# Design review: a nanobody against a bacterial antitoxin

Target, the antitoxin component of a bacterial toxin-antitoxin system: MTQDKLNPVHPGEILAEEFLKPMGLTPEQLASDIGVNITQLDKIIAEKEGMNADMALRLARYFGTSPRFWTGLQADYDLDVTSEYLGNRLEQEVKPRAVAAG

Starting nanobody (VHH): EVQLVESGGGLVQAGGSLRLSCAASGFTVSSARMGWYRQAPGKQRVVVASIKRSGGTYYSNSVKGRFTISRDNAKNTVYLQMNSLKPEDTAVYYCAKYVFIISYDGYRIYYYWGQGTQVTVSS

The predicted pose of the binder on its target:
Amino acid sequence: MTQDKLNPVHPGEILAEEFLKPMGLTPEQLASDIGVNITQLDKIIAEKEGMNADMALRLARYFGTSPRFWTGLQADYDLDVTSEYLGNRLEQEVKPRAVAAG
Amino acid sequence: EVQLVESGGGLVQAGGSLRLSCAASGFTVSSARMGWYRQAPGKQRVVVASIKRSGGTYYSNSVKGRFTISRDNAKNTVYLQMNSLKPEDTAVYYCAKYVFIISYDGYRIYYYWGQGTQVTVSS
């Protein structure tokens, strides 16, 4: 199958829609349980702030995922957003080192 | 069975408007992240817009300010209102349903696709 270009998926959406909502868990309760500022957590859920390693470690321990689950989501989001921003510039400005005619 | 059927495509002059519809069956559109994608001849399929379960929306930079995604839960239908159309908007437009598959170490996204509807914008 051809790989399609997909829209960016922020870790905050995954947290809210795949964890909090199904579990009936409020952001306030989560912030209390993992020892973070509710304002910081709200910004992540609102997609105004990214997922850093400290938050990833706390969420992983709390929900039983790996920390890389959360940092991977953030990395994928950053790549997707940056790829959209760059458009054709990446291909135009950078040639693969290993691209050889033979 | 999940089915997505796009309609509303056609030929329109530059600067014109079209409204695409995606009629869904086999699930409730409000229970899933839904999106519109397009594929121009010889190019890969790329995202145009999406709408989250919460109602939050995303737009690619090429369409921001001109296109609007919405849904009508009573009709189980997702819409793409396309204004100020340009020849570069010419493509087959696809409706998509996202499914996130969560595991310990990662995730993946499975997509259900419609068959597409052709939009042609003449200069």

The site spans the target's N-terminal loop (Gln3 to Val9), an acidic helix carrying Glu13, Glu17 and Glu18, and a patch from Thr65 to Leu73. The binder's framework meets the loop, CDR1 and CDR2 face the helix, and CDR3 reaches across to the patch. Numbering is sequential along each chain and follows no antibody scheme. All structures and outcomes here are computed predictions, and no binding has been measured.

## Serine in place of Tyr104

The predicted affinity conferred by serine in place of Tyr104 roughly equals that of the starting design, which remains the current lead. This CDR3 position gives up its packing against target Thr65 and Ser66 but keeps the backbone-to-backbone hydrogen bond with Ser66. The ring appears dispensable.

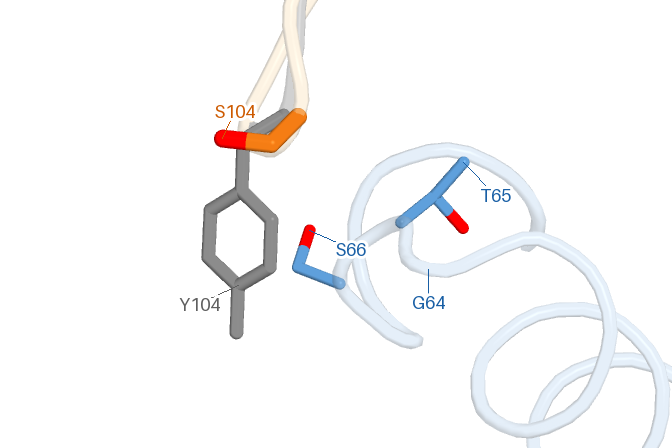
Serine (orange) in place of Tyr104 (gray), with target Gly64, Thr65 and Ser66 in blue. These views use one predicted model apiece and draw its polar contacts as dashes; the description keeps to bonds found in a majority of the models.

## Threonine in place of Ser103 and Gly106

Given threonine in place of both Ser103 and Gly106, the model would expect essentially unaltered binding. These CDR3 positions only graze target Phe69 before and after, so the added bulk seems to find little to hold. Neither mutation is kept.

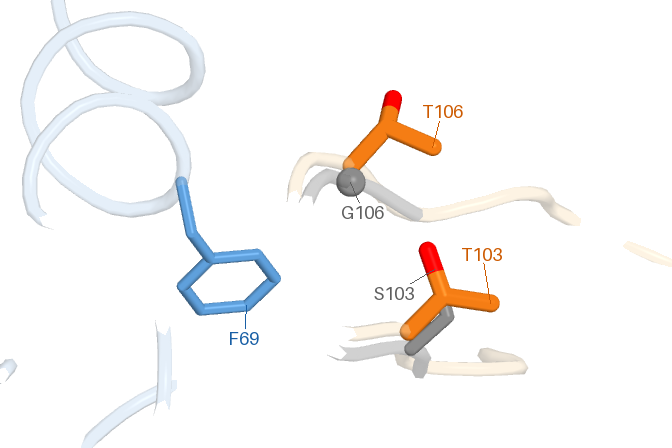
Threonine in place of Ser103 and Gly106, with target Phe69.

## Glutamine in place of Arg53

Applied to the current lead, glutamine in place of Arg53 is predicted to favor binding, and it is carried forward. This CDR2 residue still rests against target Glu17, but trades a salt bridge with Glu18 for a hydrogen bond to Lys21. A neutral amide may better suit a spot where the target's acids lie beside a lysine.

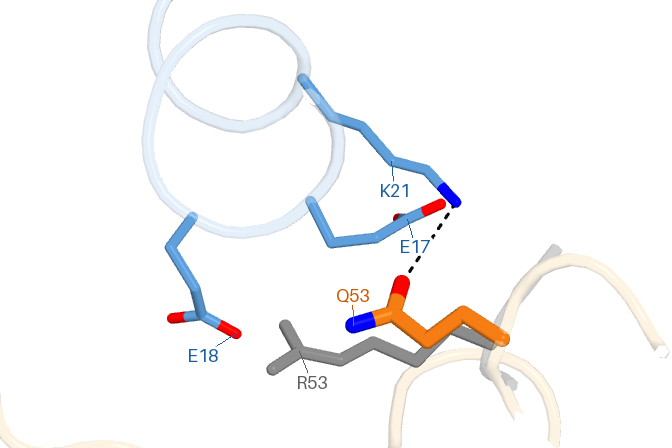
Glutamine in place of Arg53, with target Glu17, Glu18 and Lys21.

## Alanine in place of Lys52

With alanine in place of Lys52, predicted affinity is compromised. The CDR2 lysine lies against target Glu13 and forms a salt bridge with Glu47, whereas alanine merely brushes Glu17. Binder Arg33 also loses its hydrogen bond to target Asn7. The lysine stays, its reach and charge probably both useful here.

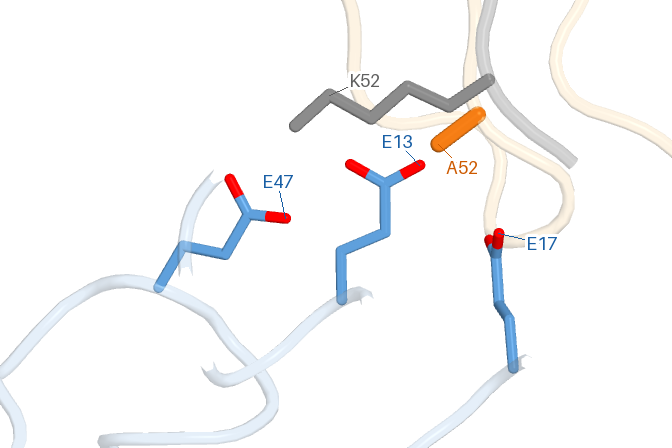
Alanine in place of Lys52, with target Glu13, Glu17 and Glu47.

## Aspartate in place of Gly106

The modelled affinity with aspartate in place of Gly106 about matches that of the current lead. Like glycine, aspartate makes only glancing contact with target Phe69, and its charge finds no partner on the target. The mutant is set aside.

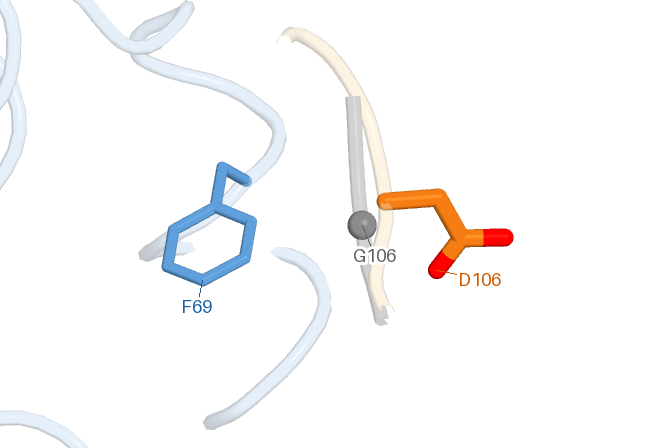
Aspartate in place of Gly106, with target Phe69.

## Arginine in place of Gln53, asparagine in place of Tyr111

Given arginine in place of Gln53 and asparagine in place of Tyr111, the model would expect diminished binding. Arginine forms salt bridges with target Glu17 and Glu18 but drops the bond to Lys21. In CDR3, position 111 stays marginal to target Leu6, while framework Trp113 gains contact with target Asp4. The result fits the earlier preference for glutamine, though the two effects cannot be separated. Neither mutation is kept.

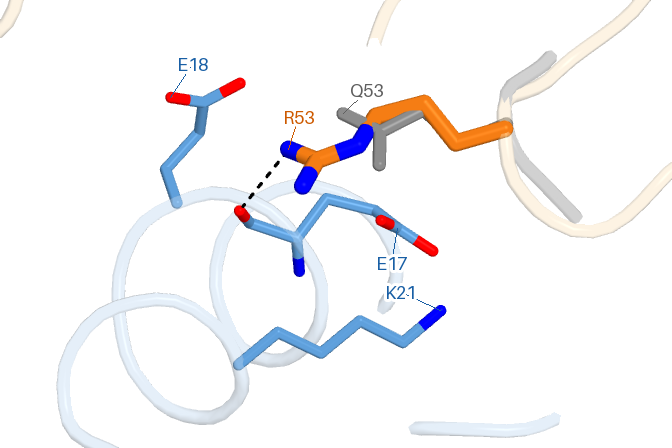
Arginine in place of Gln53, with target Glu17, Glu18 and Lys21.

## Leucine in place of Asp105

Applied to the current lead, leucine in place of Asp105 is predicted to disfavor binding. The CDR3 aspartate hydrogen-bonds to target Ser66. Leucine's side chain cannot, and it only skims Ser66, Arg68 and Phe69. Losing a polar bond without gaining real packing is the likely cost, and aspartate stays.

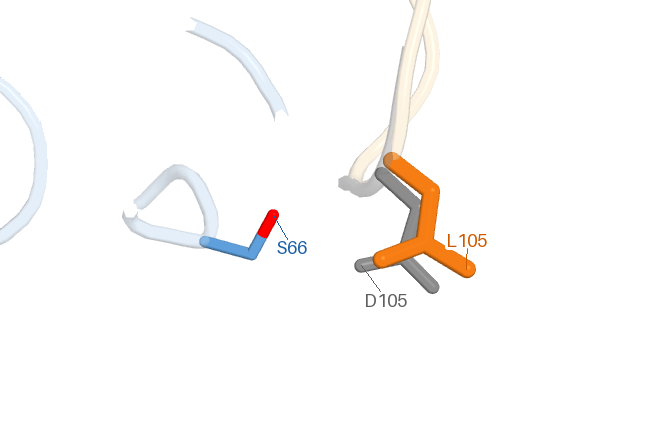
Leucine in place of Asp105, with target Ser66.

## Tyrosine in place of Phe100, phenylalanine in place of Tyr104

With tyrosine in place of Phe100 and phenylalanine in place of Tyr104, predicted affinity is severely compromised, and the mutant is dropped. Both CDR3 rings keep their partners: target Val9, Ile14 and Glu18 for position 100, and Thr65 and Ser66 for position 104. Binder Arg33 loses its hydrogen bond to target Asn7, but the contacts hardly explain so large a fall. A hydroxyl may be costly to bury beside target Val9 and Ile14, although neither mutation is tested alone.

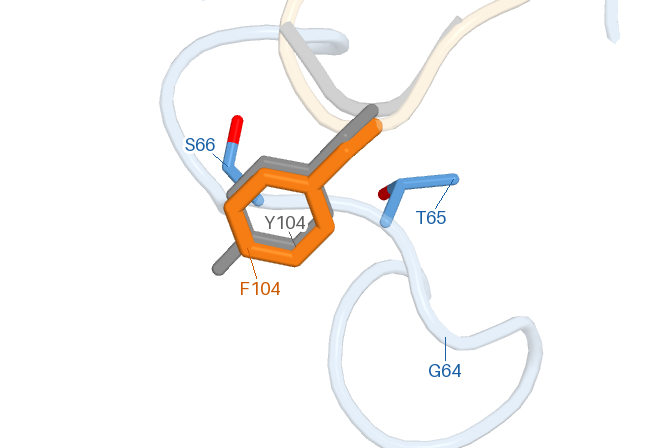
Phenylalanine in place of Tyr104, with target Gly64, Thr65 and Ser66.

## Asparagine in place of Asp105

The computed affinity conferred by asparagine in place of Asp105 is level with that of the current lead, which stands. The hydrogen bond to target Ser66 survives. Read alongside the leucine mutant, this suggests that the position needs a hydrogen-bonding group more than a negative charge.

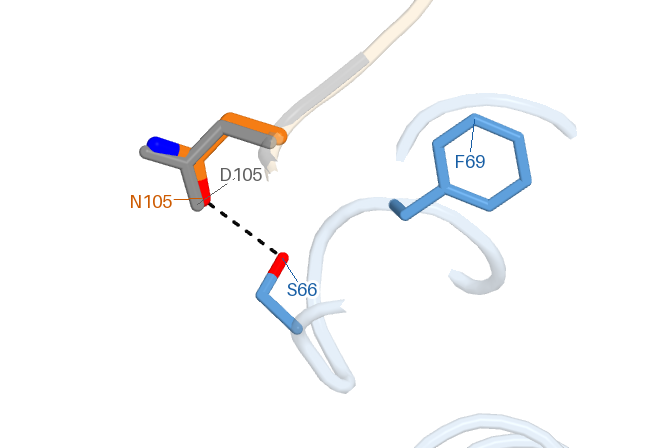
Asparagine in place of Asp105, with target Ser66 and Phe69.

## Phenylalanine in place of Tyr111

Given phenylalanine in place of Tyr111, the model would expect much the same binding. Tyrosine sits at the fringe of target Asp4 and Leu6, and phenylalanine just reaches Asp4. The hydroxyl seems to add little in this lead, and the mutation is not adopted.

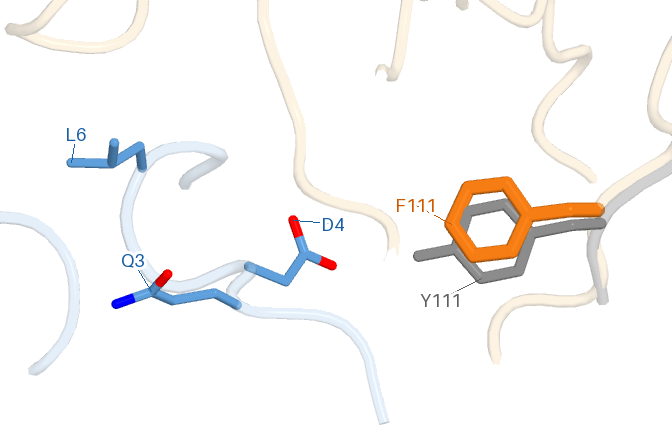
Phenylalanine in place of Tyr111, with target Gln3, Asp4 and Leu6.

## Threonine in place of Ile101

Applied to the current lead, threonine in place of Ile101 disfavors modelled binding, so isoleucine stays. Neither residue contacts the target consistently, and binder Tyr107 even gains a hydrogen bond to target Asp76. The contacts leave the loss unexplained; isoleucine may help hold CDR3 in shape.

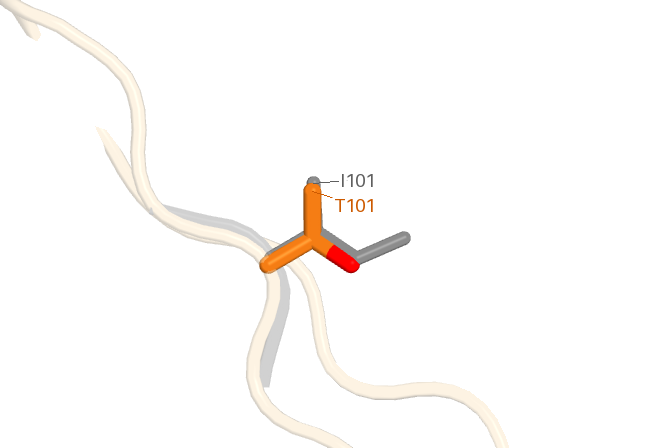
Threonine in place of Ile101, with no target residue near enough to draw.

## Serine in place of Gly106

With serine in place of Gly106, predicted affinity is improved, and this mutant becomes the current lead. Contact with target Phe69 remains faint and does not account for the gain. Simply stiffening the loop by removing glycine is an incomplete explanation too, since neither aspartate nor the paired threonines help.

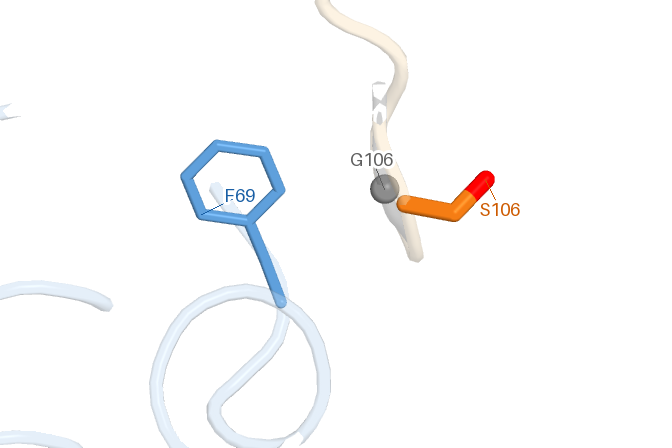
Serine in place of Gly106, with target Phe69.

## Asparagine in place of Arg33, isoleucine in place of Tyr107

The predicted affinity conferred by asparagine in place of Arg33 and isoleucine in place of Tyr107 exceeds that of the current lead, and both are carried forward. In CDR1, position 33 gives up hydrogen bonds to target Asn7 and Pro8 and a salt bridge with Glu13, which binder Lys52 takes over. In CDR3, tyrosine leans on target Leu73 alone, whereas isoleucine nestles among Lys5, Val9, Ile14, Phe69 and Leu73.

Elsewhere, binder Tyr37 gains packing against target Leu6 and Asn7, and binder Tyr98 loses its hydrogen bond to that asparagine. Filling a largely hydrophobic patch is a plausible source of the gain, but neither mutation can be credited alone.

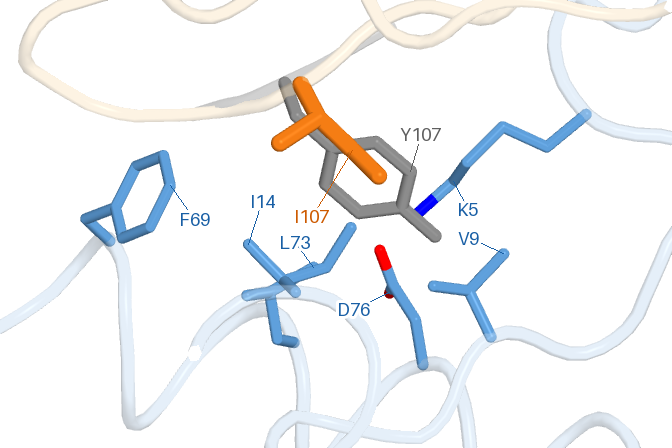
Isoleucine in place of Tyr107, with target Lys5, Val9, Ile14, Phe69, Leu73 and Asp76.

## Histidine in place of Tyr104

Given histidine in place of Tyr104, the model would expect weaker binding, and tyrosine stays. Histidine keeps the packing against target Thr65 and Ser66 and the backbone pairing with Ser66, but loses a further backbone hydrogen bond to that residue. The earlier serine mutant loses this bond without penalty, so the contacts offer no clear cause.

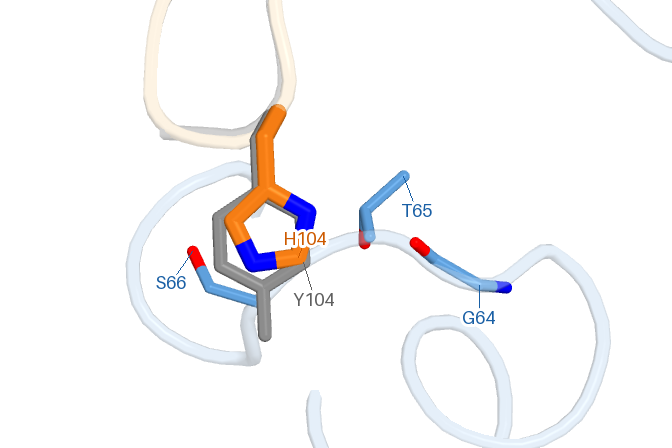
Histidine in place of Tyr104, with target Gly64, Thr65 and Ser66.

## Leucine in place of Phe100

Applied to the current lead, leucine in place of Phe100 is predicted to disfavor binding strongly. Phenylalanine spans target Val9, Glu13, Ile14 and Glu18, while leucine holds only Glu18. Binder Ile107 also loses its packing against target Ile14. The broad, flat ring appears to anchor a shared hydrophobic cluster that leucine cannot fill, and it is retained.

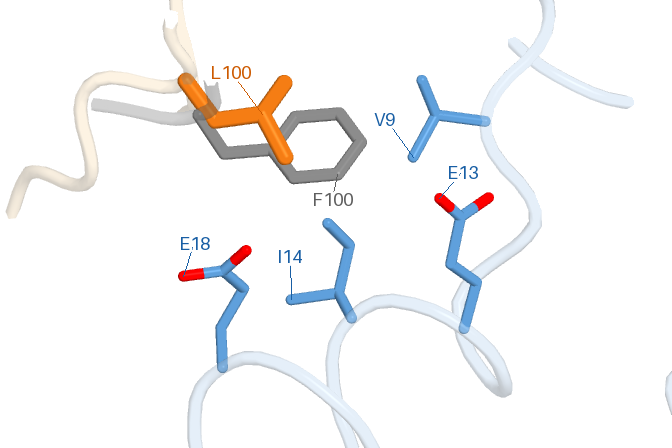
Leucine in place of Phe100, with target Val9, Glu13, Ile14 and Glu18.

## Phenylalanine in place of Ser106

With phenylalanine in place of Ser106, predicted affinity is essentially unaltered, and serine stays. Even this large ring scarcely meets target Phe69. The position seems to have room to spare, and the result argues against a special role for the serine hydroxyl.

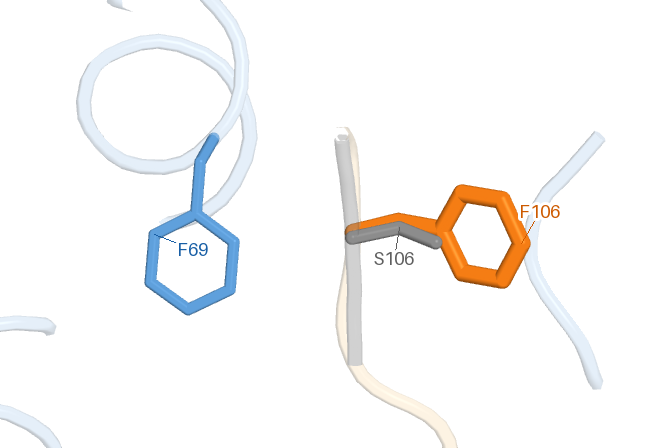
Phenylalanine in place of Ser106, with target Phe69.

## Leucine in place of Ile102

The modelled affinity conferred by leucine in place of Ile102 is on a par with that of the current lead. Either CDR3 side chain sits against target Glu18 and Phe69. Leucine adds Phe19, and binder Asn33 gains a hydrogen bond to target Glu17. These additions bring no evident advantage, and the mutation is not kept.

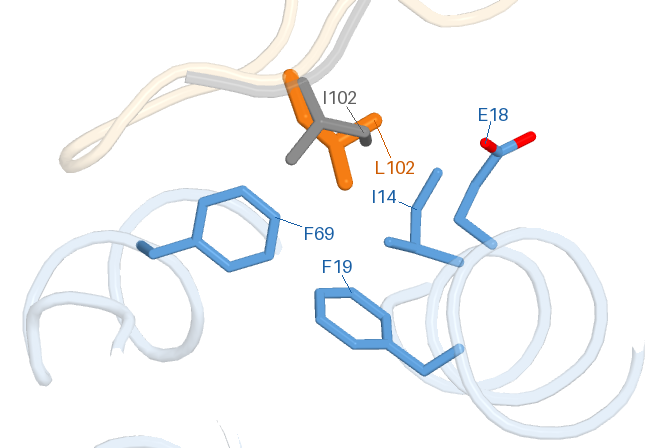
Leucine in place of Ile102, with target Ile14, Glu18, Phe19 and Phe69.

## Leucine in place of Tyr111

Given leucine in place of Tyr111, the model would expect little change in binding, and the current lead stands. In this lead, tyrosine hydrogen-bonds to target Leu6 and Asn7; leucine keeps only the packing against Leu6. Binder Tyr37 and Tyr98 lose contacts with target Asn7, while framework Gln44 bonds to target Gln3 and framework Arg45 forms a salt bridge with target Asp4. These shifts along the loop may cancel out.

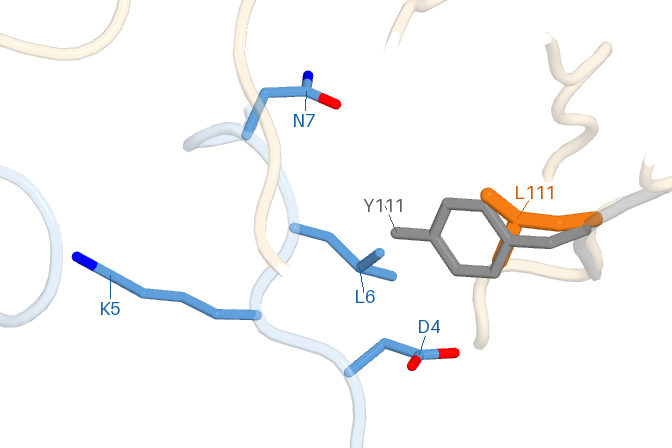
Leucine in place of Tyr111, with target Asp4, Lys5, Leu6 and Asn7.

## Glutamate in place of Lys52

Applied to the current lead, glutamate in place of Lys52 is predicted to disfavor binding heavily, and it is rejected. Lysine forms salt bridges with target Glu13 and Glu47. The model cannot place the mutant reliably, so its contacts are unknown. Repulsion from those glutamates is a reasonable inference, consistent with the smaller loss for uncharged alanine.

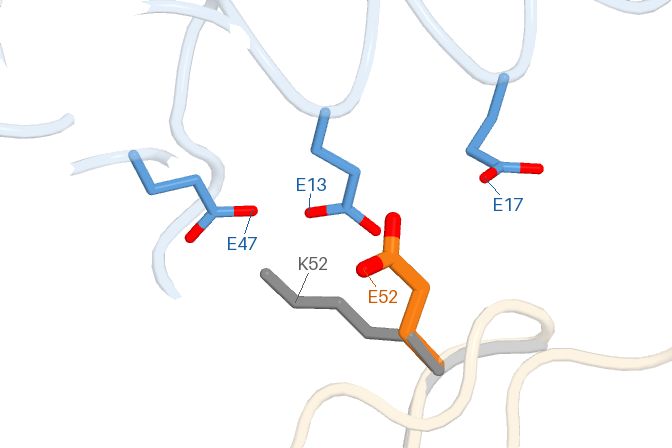
Glutamate in place of Lys52, laid onto the earlier design's pose, with target Glu13, Glu17 and Glu47.

## The resulting design

The best design overall: EVQLVESGGGLVQAGGSLRLSCAASGFTVSSANMGWYRQAPGKQRVVVASIKQSGGTYYSNSVKGRFTISRDNAKNTVYLQMNSLKPEDTAVYYCAKYVFIISYDSIRIYYYWGQGTQVTVSS

It carries asparagine in place of Arg33, glutamine in place of Arg53, serine in place of Gly106 and isoleucine in place of Tyr107. Its predicted binding is far better than that of the starting design, and its interface is modelled with confidence.

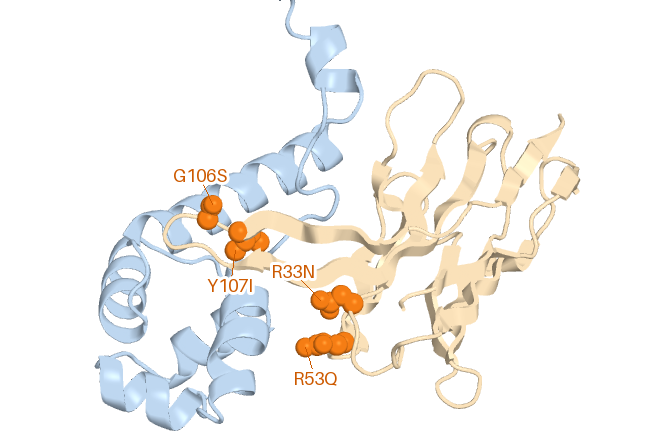
The final complex, with the target pale blue, the binder pale orange and the side chains that differ from the start as orange spheres.

## What this target wants from a binder

The predictions favor a hydrophobic center supplied by CDR3. Binder position 100 needs its phenylalanine against target Val9 and Ile14, and position 102 takes isoleucine or leucine against target Phe69. Isoleucine at 107 links those surfaces, though it is tested only together with asparagine at 33.

Around that center, they favor specific polar partners: lysine at binder position 52 for target Glu13 and Glu47, glutamine over arginine at 53 beside target Glu17, and aspartate or asparagine at 105 for target Ser66. Position 104 pairs its backbone with the same serine and tolerates tyrosine or serine. Binder Tyr37, Val47, Tyr58, Tyr98, Tyr111 and Trp113 line the target's N-terminal loop, with phenylalanine or leucine also acceptable at 111. Isoleucine at 101 and serine rather than glycine at 106 are favored despite little or no target contact.

The predictions argue most strongly against reversing the charge at binder position 52, placing leucine at 100, or combining tyrosine at 100 with phenylalanine at 104. They also disfavor alanine at 52, threonine at 101, histidine at 104 and leucine at 105.